Designing a minibinder against an Actinomycetes polyketide cyclase family protein

The target was the polyketide cyclase / dehydrase and lipid transport protein from Actinomycetes.

Target sequence: MRVYEIDRSVAIRRPPDAVFALLADVQDVEPIPRRAPVEMVKEPLGATRIGTRWHERVRLLPGWWLRIESVVTELREPNLLGMDFRSRPWSGHLTYEISTDGDRGSVLHHHEILRVHRPLSALTRPIGRALERHIRERLADLRLVLEEGAPT

Starting binder sequence: MKILKAIRFNGDWLRLEVELDSGDQHLLNRSSADPDESVDIMSELIQAGGHSMSESDKETLREHLKRQQ

Predicted complex (target, then binder):
């Protein structure tokens, strides 16, 4: 088993409440290729709380779906959201910490510990690079949605 | 099933808040373009959580997803 630990921050021009609300609705499970087909269910519906679960399937290749389960283990709105996640090839824990940044903004800090199981753990460098890219791209996408996007 | 709320994000993401015929409420997120495949996968995911979709739930979801294409 191989353990990766990544810390990355992004500044977002939205208040912490807005950042937290989006994160509570979006499952962040690692490592998933960007824009892979994903279906997911949050259980139960309503305000995210400790014990809220996410059930997810990600298509990594045609005919091959990865199943991921997550549970919220830490929550202090609007500043902290943490969860455990588990799938067959990997497991771990992530936290989002959200602090104010000046009058109108936030800093979002993503801390993640990823435990990669054998045999996938033999790909040490590719997995480390993929994880860092994924987190960077995820944070950039979140910033874009929060600062420019509006739901339809 | 009742569709309580539907939101489309950039790209192909669709987020649904639903109430099953049983009364259980769920949040569904999808990015698949195939409504039939999405219904099957979401039914399986709901079962993983200890709940079930009725045939009426599945048909309602399928029709909603088809209209969103």
């Amino acid at each position: 088993m191989r353990v990766y630990e990544i810390d990355r921050s992004v500044a977002i021009r939205r208040p912490p409440d807005a950042v937290f609300a989006l994160l509570a609705d979006v499952q962040d499970v690692e490592p998933i290729p960007r824009r892979a087909p994903v279906e997911m269910v949050k259980e139960p519906l309503g305000a995210t709380r400790i014990g809220t679960r996410w059930h997810e399937r990600v298509r990594l290749l045609p005919g091959w779906w990865l199943r991921i389960e997550s549970v919220v283990t830490e929550l202090r709105e609007p500043n902290l959201l943490g969860m455990d996640f588990r799938s067959r090839p990997w497991s771990g824990h992530l936290t989002y910490e959200i602090s104010t940044d000046g009058d109108r903004g936030s800093v979002l800090h993503h801390h993640e510990i990823l435990r990669v199981h054998r045999p996938l753990s033999a790909l040490t460098r590719p997995i480390g690079r993929a994880l860092e890219r994924h987190i960077r791209e995820r944070l950039a996408d979140l910033r874009l949605v929060l600062e420019e996007g509006a739901p339809t | 099933m009742k569709i309580l709320k539907a939101i489309r994000f950039n790209g192909d993401w669709l987020r649904l808040e639903v109430e099953l015929d049983s009364g259980d409420q769920h949040l569904l997120n999808r990015s698949s373009a195939d409504p039939d495949e999405s219904v099957d996968i979401m039914s399986e995911l709901i079962q993983a959580g200890g709940h079930s979709m009725s045939e009426s739930d599945k048909e309602t979801l399928r029709e909603h997803l088809k209209r969103q294409q």

All structures and binding effects described here were computed, and none was observed in an experiment.

(1) The first mutant changed leucine 28 to glycine and serine 31 to glycine, both in the binder's third strand. Leu28 had rested against target Val41, and Ser31 had hydrogen-bonded to the backbone of target Val38. Predicted binding was reduced, and the starting design remained the running best. The mutant could not be placed reliably on the target. Two flexible glycines may have loosened the strand, besides removing leucine's nonpolar contact.

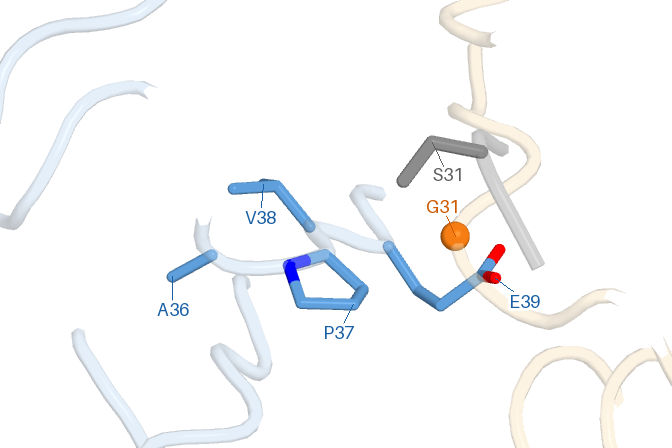
Serine 31 to glycine near target Ala36 through Glu39, with the old side chain gray, the new one orange and target residues blue. Here and below, any dashes link polar atoms that lie close in one sampled model; the discussion ignores those that don't recur across predictions.

(2) In the binder's first helix, glutamate 44 to proline was paired with isoleucine 46 to glutamine. Glu44 had formed salt bridges with target Arg57 and Arg67, while Ile46 had touched target Val41. The pair reduced predicted binding and was dropped. No dependable complex emerged. Proline disrupts helices and carries no charge, and glutamine is a polar partner for valine, so either could have been responsible.

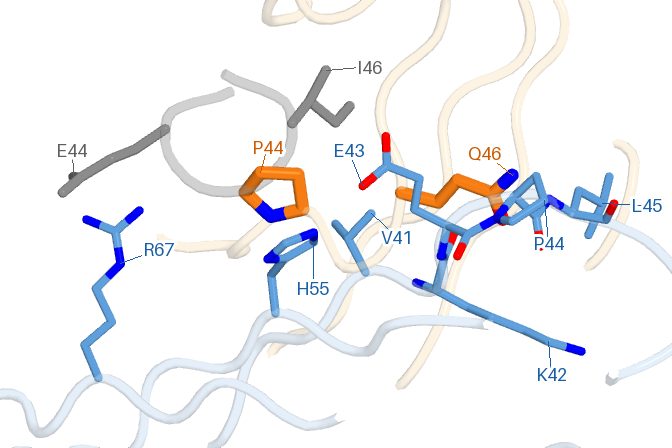
Glutamate 44 to proline and isoleucine 46 to glutamine, overlaid on the earlier pose near target Val41 and Arg67.

(3) Arginine 8 to asparagine altered a first-strand residue that had only grazed target Ala150 and Thr152. Predicted binding was essentially unchanged, and the replacement was not kept. Asn8 still brushed Thr152, and a few contacts shifted elsewhere. The long, charged side chain had apparently contributed little.

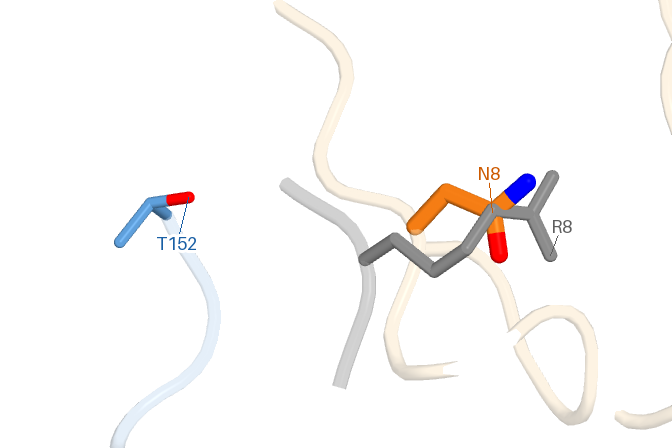
Arginine 8 to asparagine beside target Thr152.

(4) On the third strand, histidine 26 to phenylalanine replaced a ring in faint contact with target Val41, Lys42 and Leu45. Predicted binding improved, making this mutant the running best. Phe26 lay against Val41 and Glu43 of a target strand. Elsewhere, binder Trp13 reached target Glu30 and binder Leu45 reached target Arg67, while some contacts with target Asp25 and Trp54 disappeared. The larger, less polar ring probably covered the valine and the carbon stem of the glutamate more effectively.

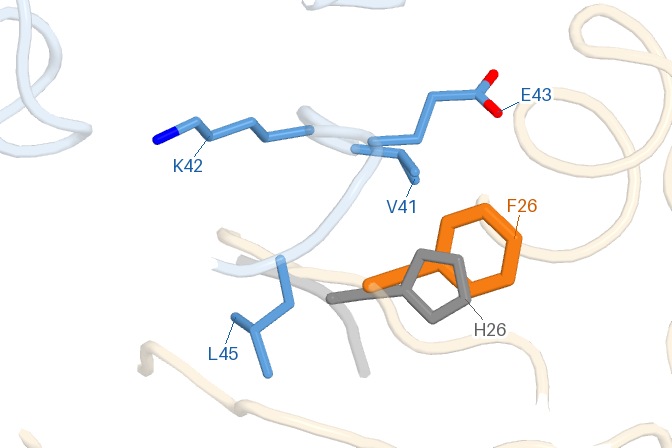
Histidine 26 to phenylalanine with target Val41, Lys42, Glu43 and Leu45.

(5) Alanine 33 to glutamate, in a binder loop, came with alanine 48 to serine, in the first helix. The alanines had lightly touched target Glu39 and His55, respectively. Predicted binding was greatly reduced, and both replacements were discarded. There was no trustworthy bound structure to inspect, but a new negative charge near target Glu39 could have been repelled.

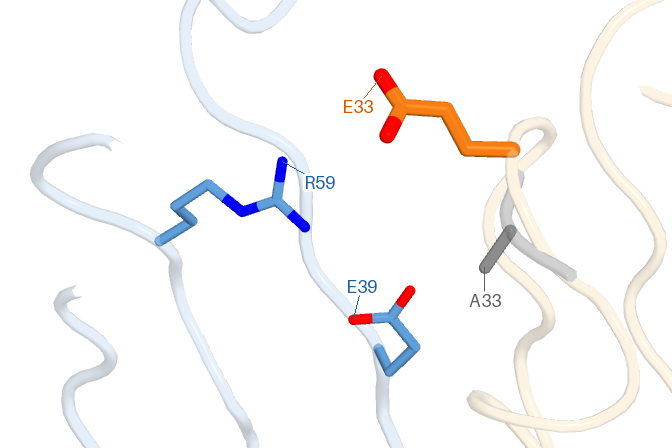
Alanine 33 to glutamate, overlaid on the earlier pose near target Glu39 and Arg59.

(6) The next mutant combined glutamate 17 to lysine, in the second strand, with phenylalanine 26 to asparagine. Glu17 had leaned on target Leu45, and Phe26 had covered target Val41 and Glu43. A large reduction in predicted binding left the running best in place. The mutant's position on the target was uncertain. Losing the helpful ring was a plausible cause, although the charge reversal could also have mattered.

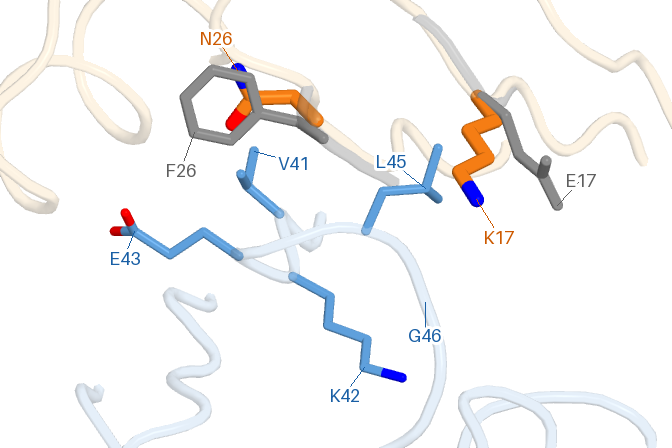
Glutamate 17 to lysine and phenylalanine 26 to asparagine, overlaid on the earlier pose near target Val41, Glu43 and Leu45.

(7) Glycine 49 to asparagine and histidine 51 to leucine changed the first helix and the loop after it. Gly49 had skimmed target Glu43 and His55, and His51 had hydrogen-bonded to that same glutamate. Predicted binding was sharply reduced, so neither was retained. No convincing complex was found. Leucine's side chain could not supply the hydrogen bond, and asparagine may have crowded a spot suited to glycine.

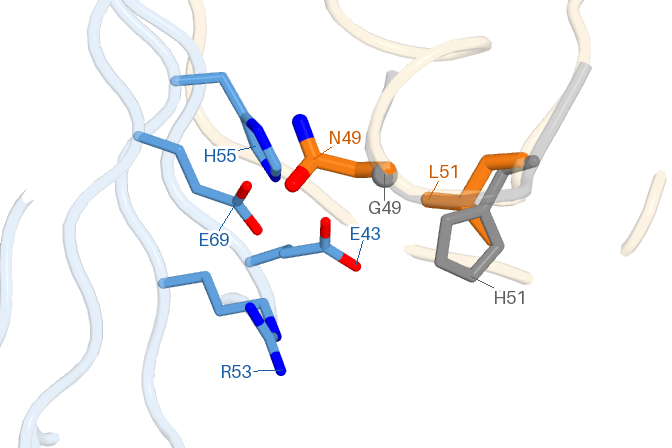
Glycine 49 to asparagine and histidine 51 to leucine, overlaid on the earlier pose near target Glu43 and His55.

(8) Leucine 27 to glutamate, in the third strand, accompanied alanine 48 to asparagine. Leu27 had touched target Lys42 and shared a backbone hydrogen bond with it, while Ala48 had just reached target His55. Predicted binding was improved, and both replacements entered the running best. Glu27 preserved the Lys42 contacts, though it sat near the like charge of target Asp25, and Asn48 settled against target Arg67. Binder Lys5, Ile7 and Phe9 also met target Asp28, while the contacts gained by binder Trp13 and Leu45 in mutant 4 lapsed. This mutant alone could not show which replacement helped.

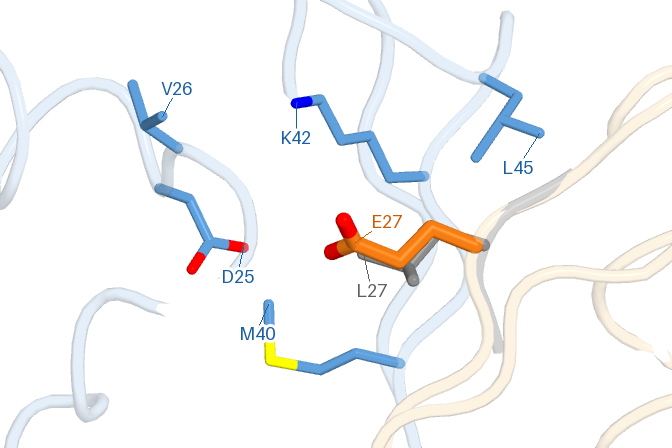
Leucine 27 to glutamate with target Asp25, Met40 and Lys42.

(9) Leucine 45 to asparagine was made alone in the binder's first helix. The leucine had nestled among target Glu39, Met40, Val41, His55, Glu56 and Arg57. Predicted binding was greatly reduced, and the leucine stayed. The mutant had no reliable bound arrangement. Leucine had spanned two target strands, and a shorter, polar amide probably could neither fill that space nor repay the cost of leaving water.

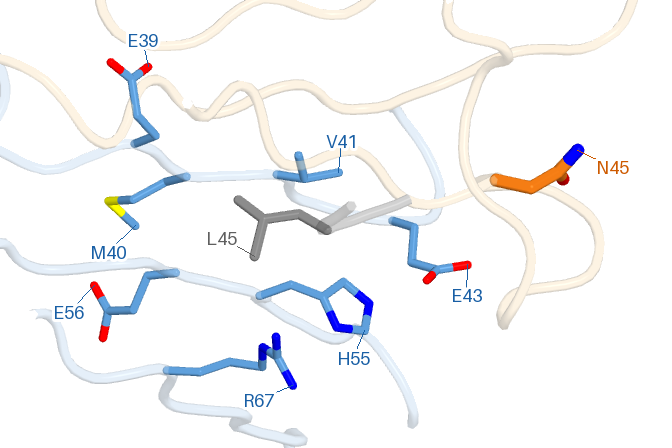
Binder leucine 45 to asparagine, overlaid on the earlier pose near target Glu39, Met40, Val41 and His55.

(10) Arginine 15 to isoleucine, in the second strand, was tested with glutamate 44 to lysine. In the running best, Arg15 formed a salt bridge with target Asp25, and Glu44 formed one with target Arg67. Together the replacements strongly reduced predicted binding and were set aside. No clear pose emerged. Removing both charge pairs and facing an arginine with lysine offered a likely explanation, without separating the two effects.

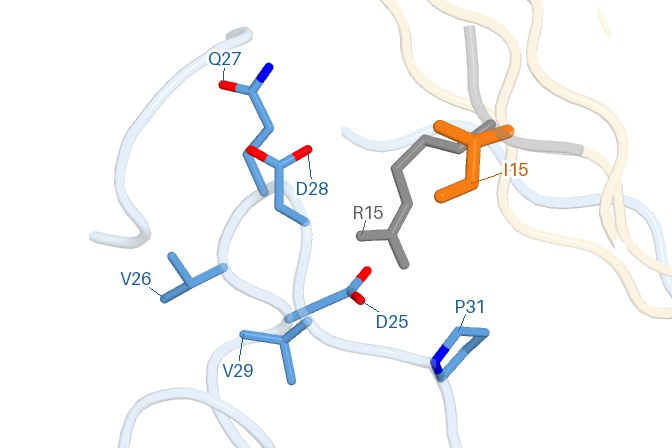
Arginine 15 to isoleucine, overlaid on the earlier pose near target Asp25, Gln27 and Asp28.

(11) Arginine 30 to valine changed a third-strand residue that had made only glancing contact with target Val38 and Glu39. Predicted binding improved greatly, and this became the running best. Val30 itself had no lasting contact with the target. Instead, binder Phe9, Asn10 and Trp13 gathered around Pro37 in a target loop, while binder Lys5, Ile7 and Phe9 left target Asp28. The benefit seemed indirect: valine branches close to the backbone and favors strands, so it may have steadied the sheet in a better-fitting shape.

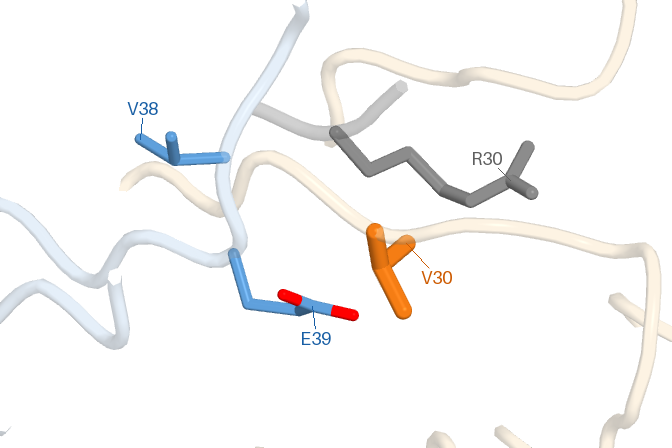
Arginine 30 to valine near target Val38 and Glu39.

(12) Asparagine 48 to serine shortened a helix side chain that now both touched and hydrogen-bonded to target Arg67. Predicted binding was about the same, so Asn48 remained. Ser48 hydrogen-bonded to target His55 instead, apparently an even exchange. This tolerance also pointed toward binder Glu33 as the problem in mutant 5, though the surrounding sequence had since changed.

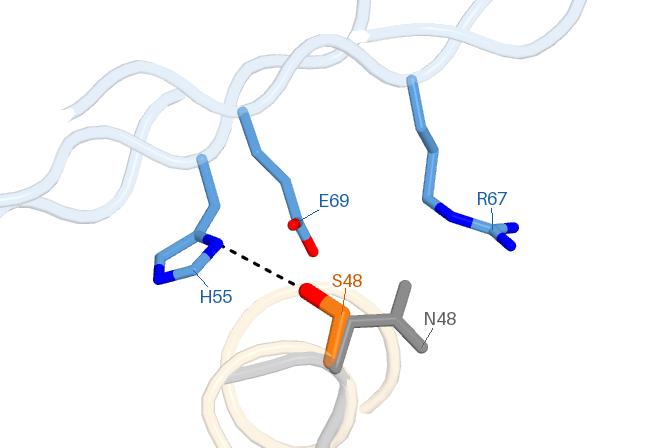
Asparagine 48 to serine with target His55, Arg67 and Glu69.

(13) Glutamate 17 to aspartate was combined with glutamate 27 to phenylalanine. Glu17 had contacted target Leu45, and Glu27 had paired with target Lys42. With predicted binding effectively unchanged, neither was adopted. Both contacts survived, Phe27 also reached target Met40, and binder Gln25 and Asn29 gained hydrogen bonds to the target backbone. Extra contacts alone were thus no guarantee of a better prediction.

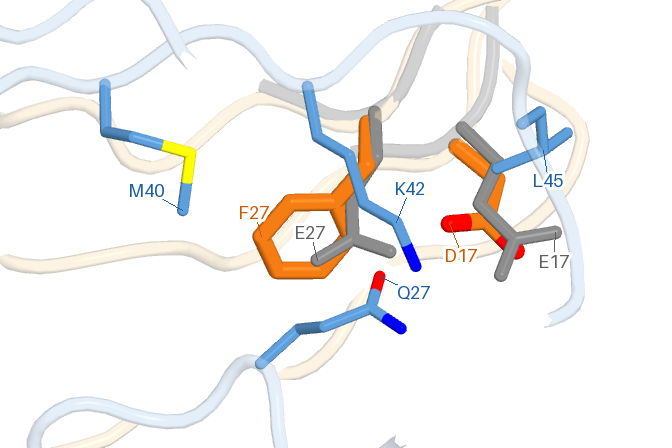
Glutamate 17 to aspartate and glutamate 27 to phenylalanine with target Met40, Lys42 and Leu45.

(14) Serine 32 to threonine, in a binder loop, was tried with asparagine 48 to serine. Ser32 had no consistent target partner, whereas Asn48 had hydrogen-bonded to target Arg67. Predicted binding was again essentially unchanged, and the running best stood. Thr32 also lacked a partner, and Ser48 this time rested against Arg67. Small polar residues appeared sufficient at both positions.

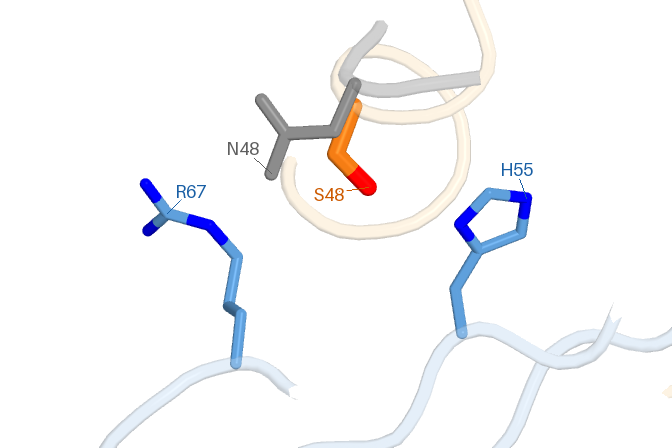
Asparagine 48 to serine beside target His55 and Arg67.

(15) Glutamate 27 to leucine restored the starting residue where Glu27 had touched target Lys42 and bonded to its backbone. This left predicted binding about level, and Glu27 was retained. Leu27 made the same contacts. Glutamate, leucine and phenylalanine all maintained the backbone bond, which probably explained the tolerance. The result hinted that Asn48 had driven the gain in mutant 8, though it was never tested alone against alanine.

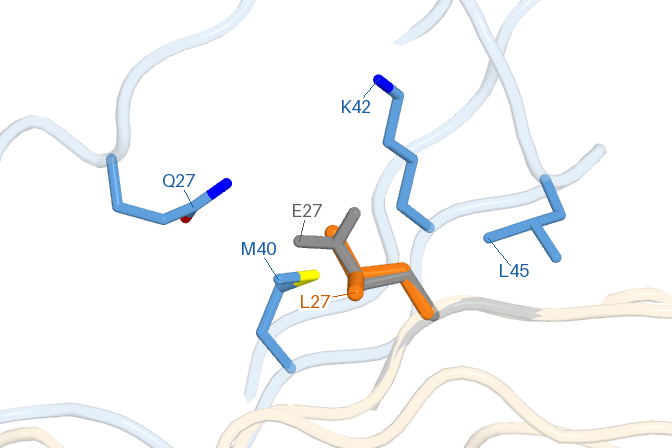
Binder glutamate 27 to leucine with target Gln27, Met40, Lys42 and Leu45.

(16) Arginine 15 to asparagine came with methionine 42 to lysine, in the first helix. By now Arg15 formed a salt bridge with target Asp28 and a hydrogen bond to the backbone of target Gln27, while Met42 lay against target Glu39. Predicted binding was greatly reduced, and the pair was rejected. The complex could not be modelled with confidence. Asparagine lacked arginine's reach and charge, and lysine may have disturbed the packing around the helix despite the nearby acid.

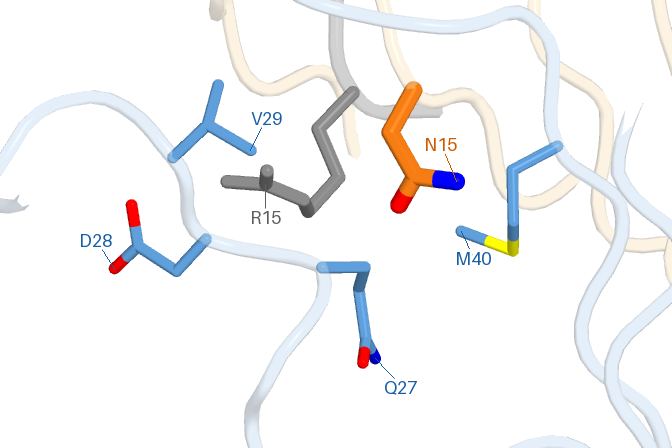
Arginine 15 to asparagine, overlaid on the earlier pose near target Gln27 and Asp28.

(17) Leucine 4 to tyrosine placed a ring in the first strand, where leucine had scarcely reached target Leu45. Predicted binding was practically unchanged, and Leu4 stayed. Tyr4 found no persistent target contact, suggesting that this position lay outside the working interface.

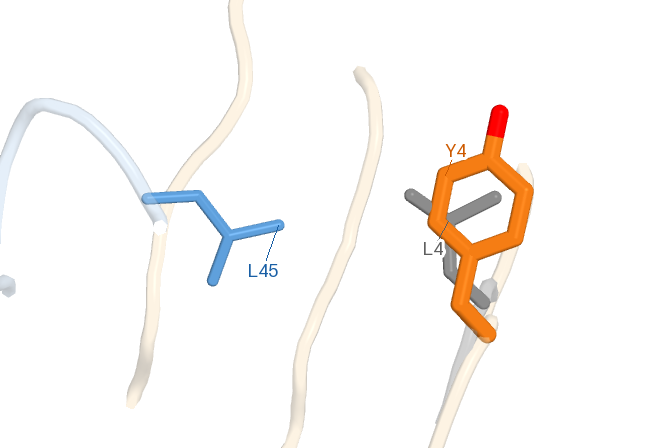
Leucine 4 to tyrosine near target Leu45.

(18) Glutamate 44 to aspartate shortened the helix side chain that had formed a salt bridge with target Arg67. There was no clear change in predicted binding, and Glu44 was kept. Asp44 formed the same bridge, so charge seemed to matter more here than length.

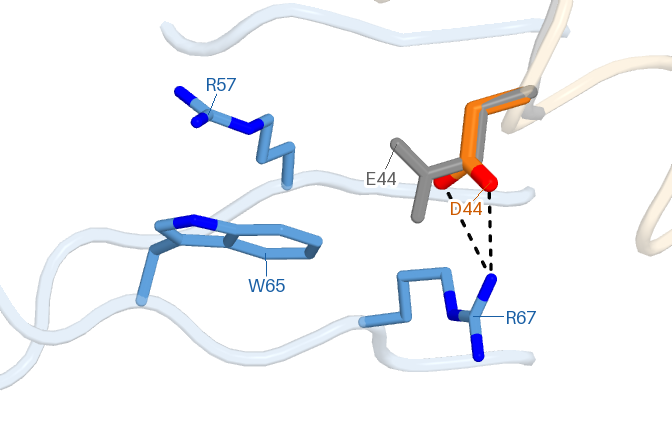
Glutamate 44 to aspartate with target Arg57, Trp65 and Arg67.

The overall best was mutant 11, with a confidently modelled interface and greatly improved predicted binding over the start. It carried histidine 26 to phenylalanine, leucine 27 to glutamate, arginine 30 to valine and alanine 48 to asparagine.

Final binder sequence: MKILKAIRFNGDWLRLEVELDSGDQFELNVSSADPDESVDIMSELIQNGGHSMSESDKETLREHLKRQQ

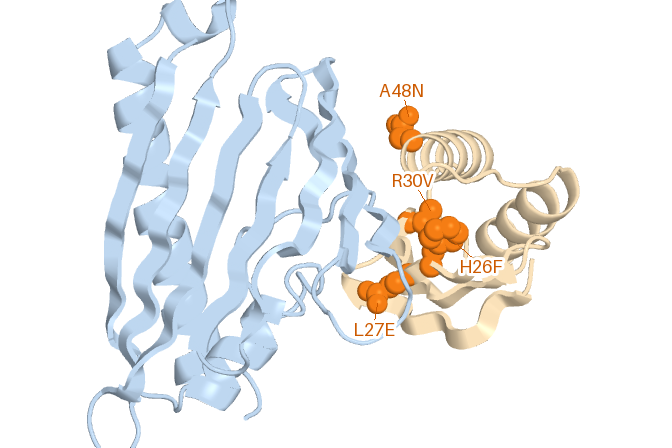
The whole final complex, with the target pale blue, the binder pale orange and side chains that differ from the start as orange spheres.

The predictions favored a binder whose third strand paired with the backbone of target Met40 and Lys42, through positions 29 and 27. Around that pairing they favored nonpolar cover for target Val41, supplied by binder Phe26, Leu28, Leu45 and Ile46. Single replacements supported phenylalanine at 26 and especially leucine at 45. They also strongly supported valine at 30, which accompanied the gathering of binder Phe9, Asn10 and Trp13 around target Pro37.

At the edges, the favored binders had an acid at 44 and a small polar residue at 48 facing target Arg67, arginine at 15 facing target Asp28, and histidine at 51 bonding to target Glu43. Evidence for the last two came only from paired replacements. Binder positions 4, 8, 27 and 32 tolerated the changes tried. The predictions argued most directly against a small polar residue at binder position 45. Less certainly, they disfavored glycines in the pairing strand, proline in the helix, an acid at 33 near target Glu39, and lysine at binder positions 17, 42 or 44.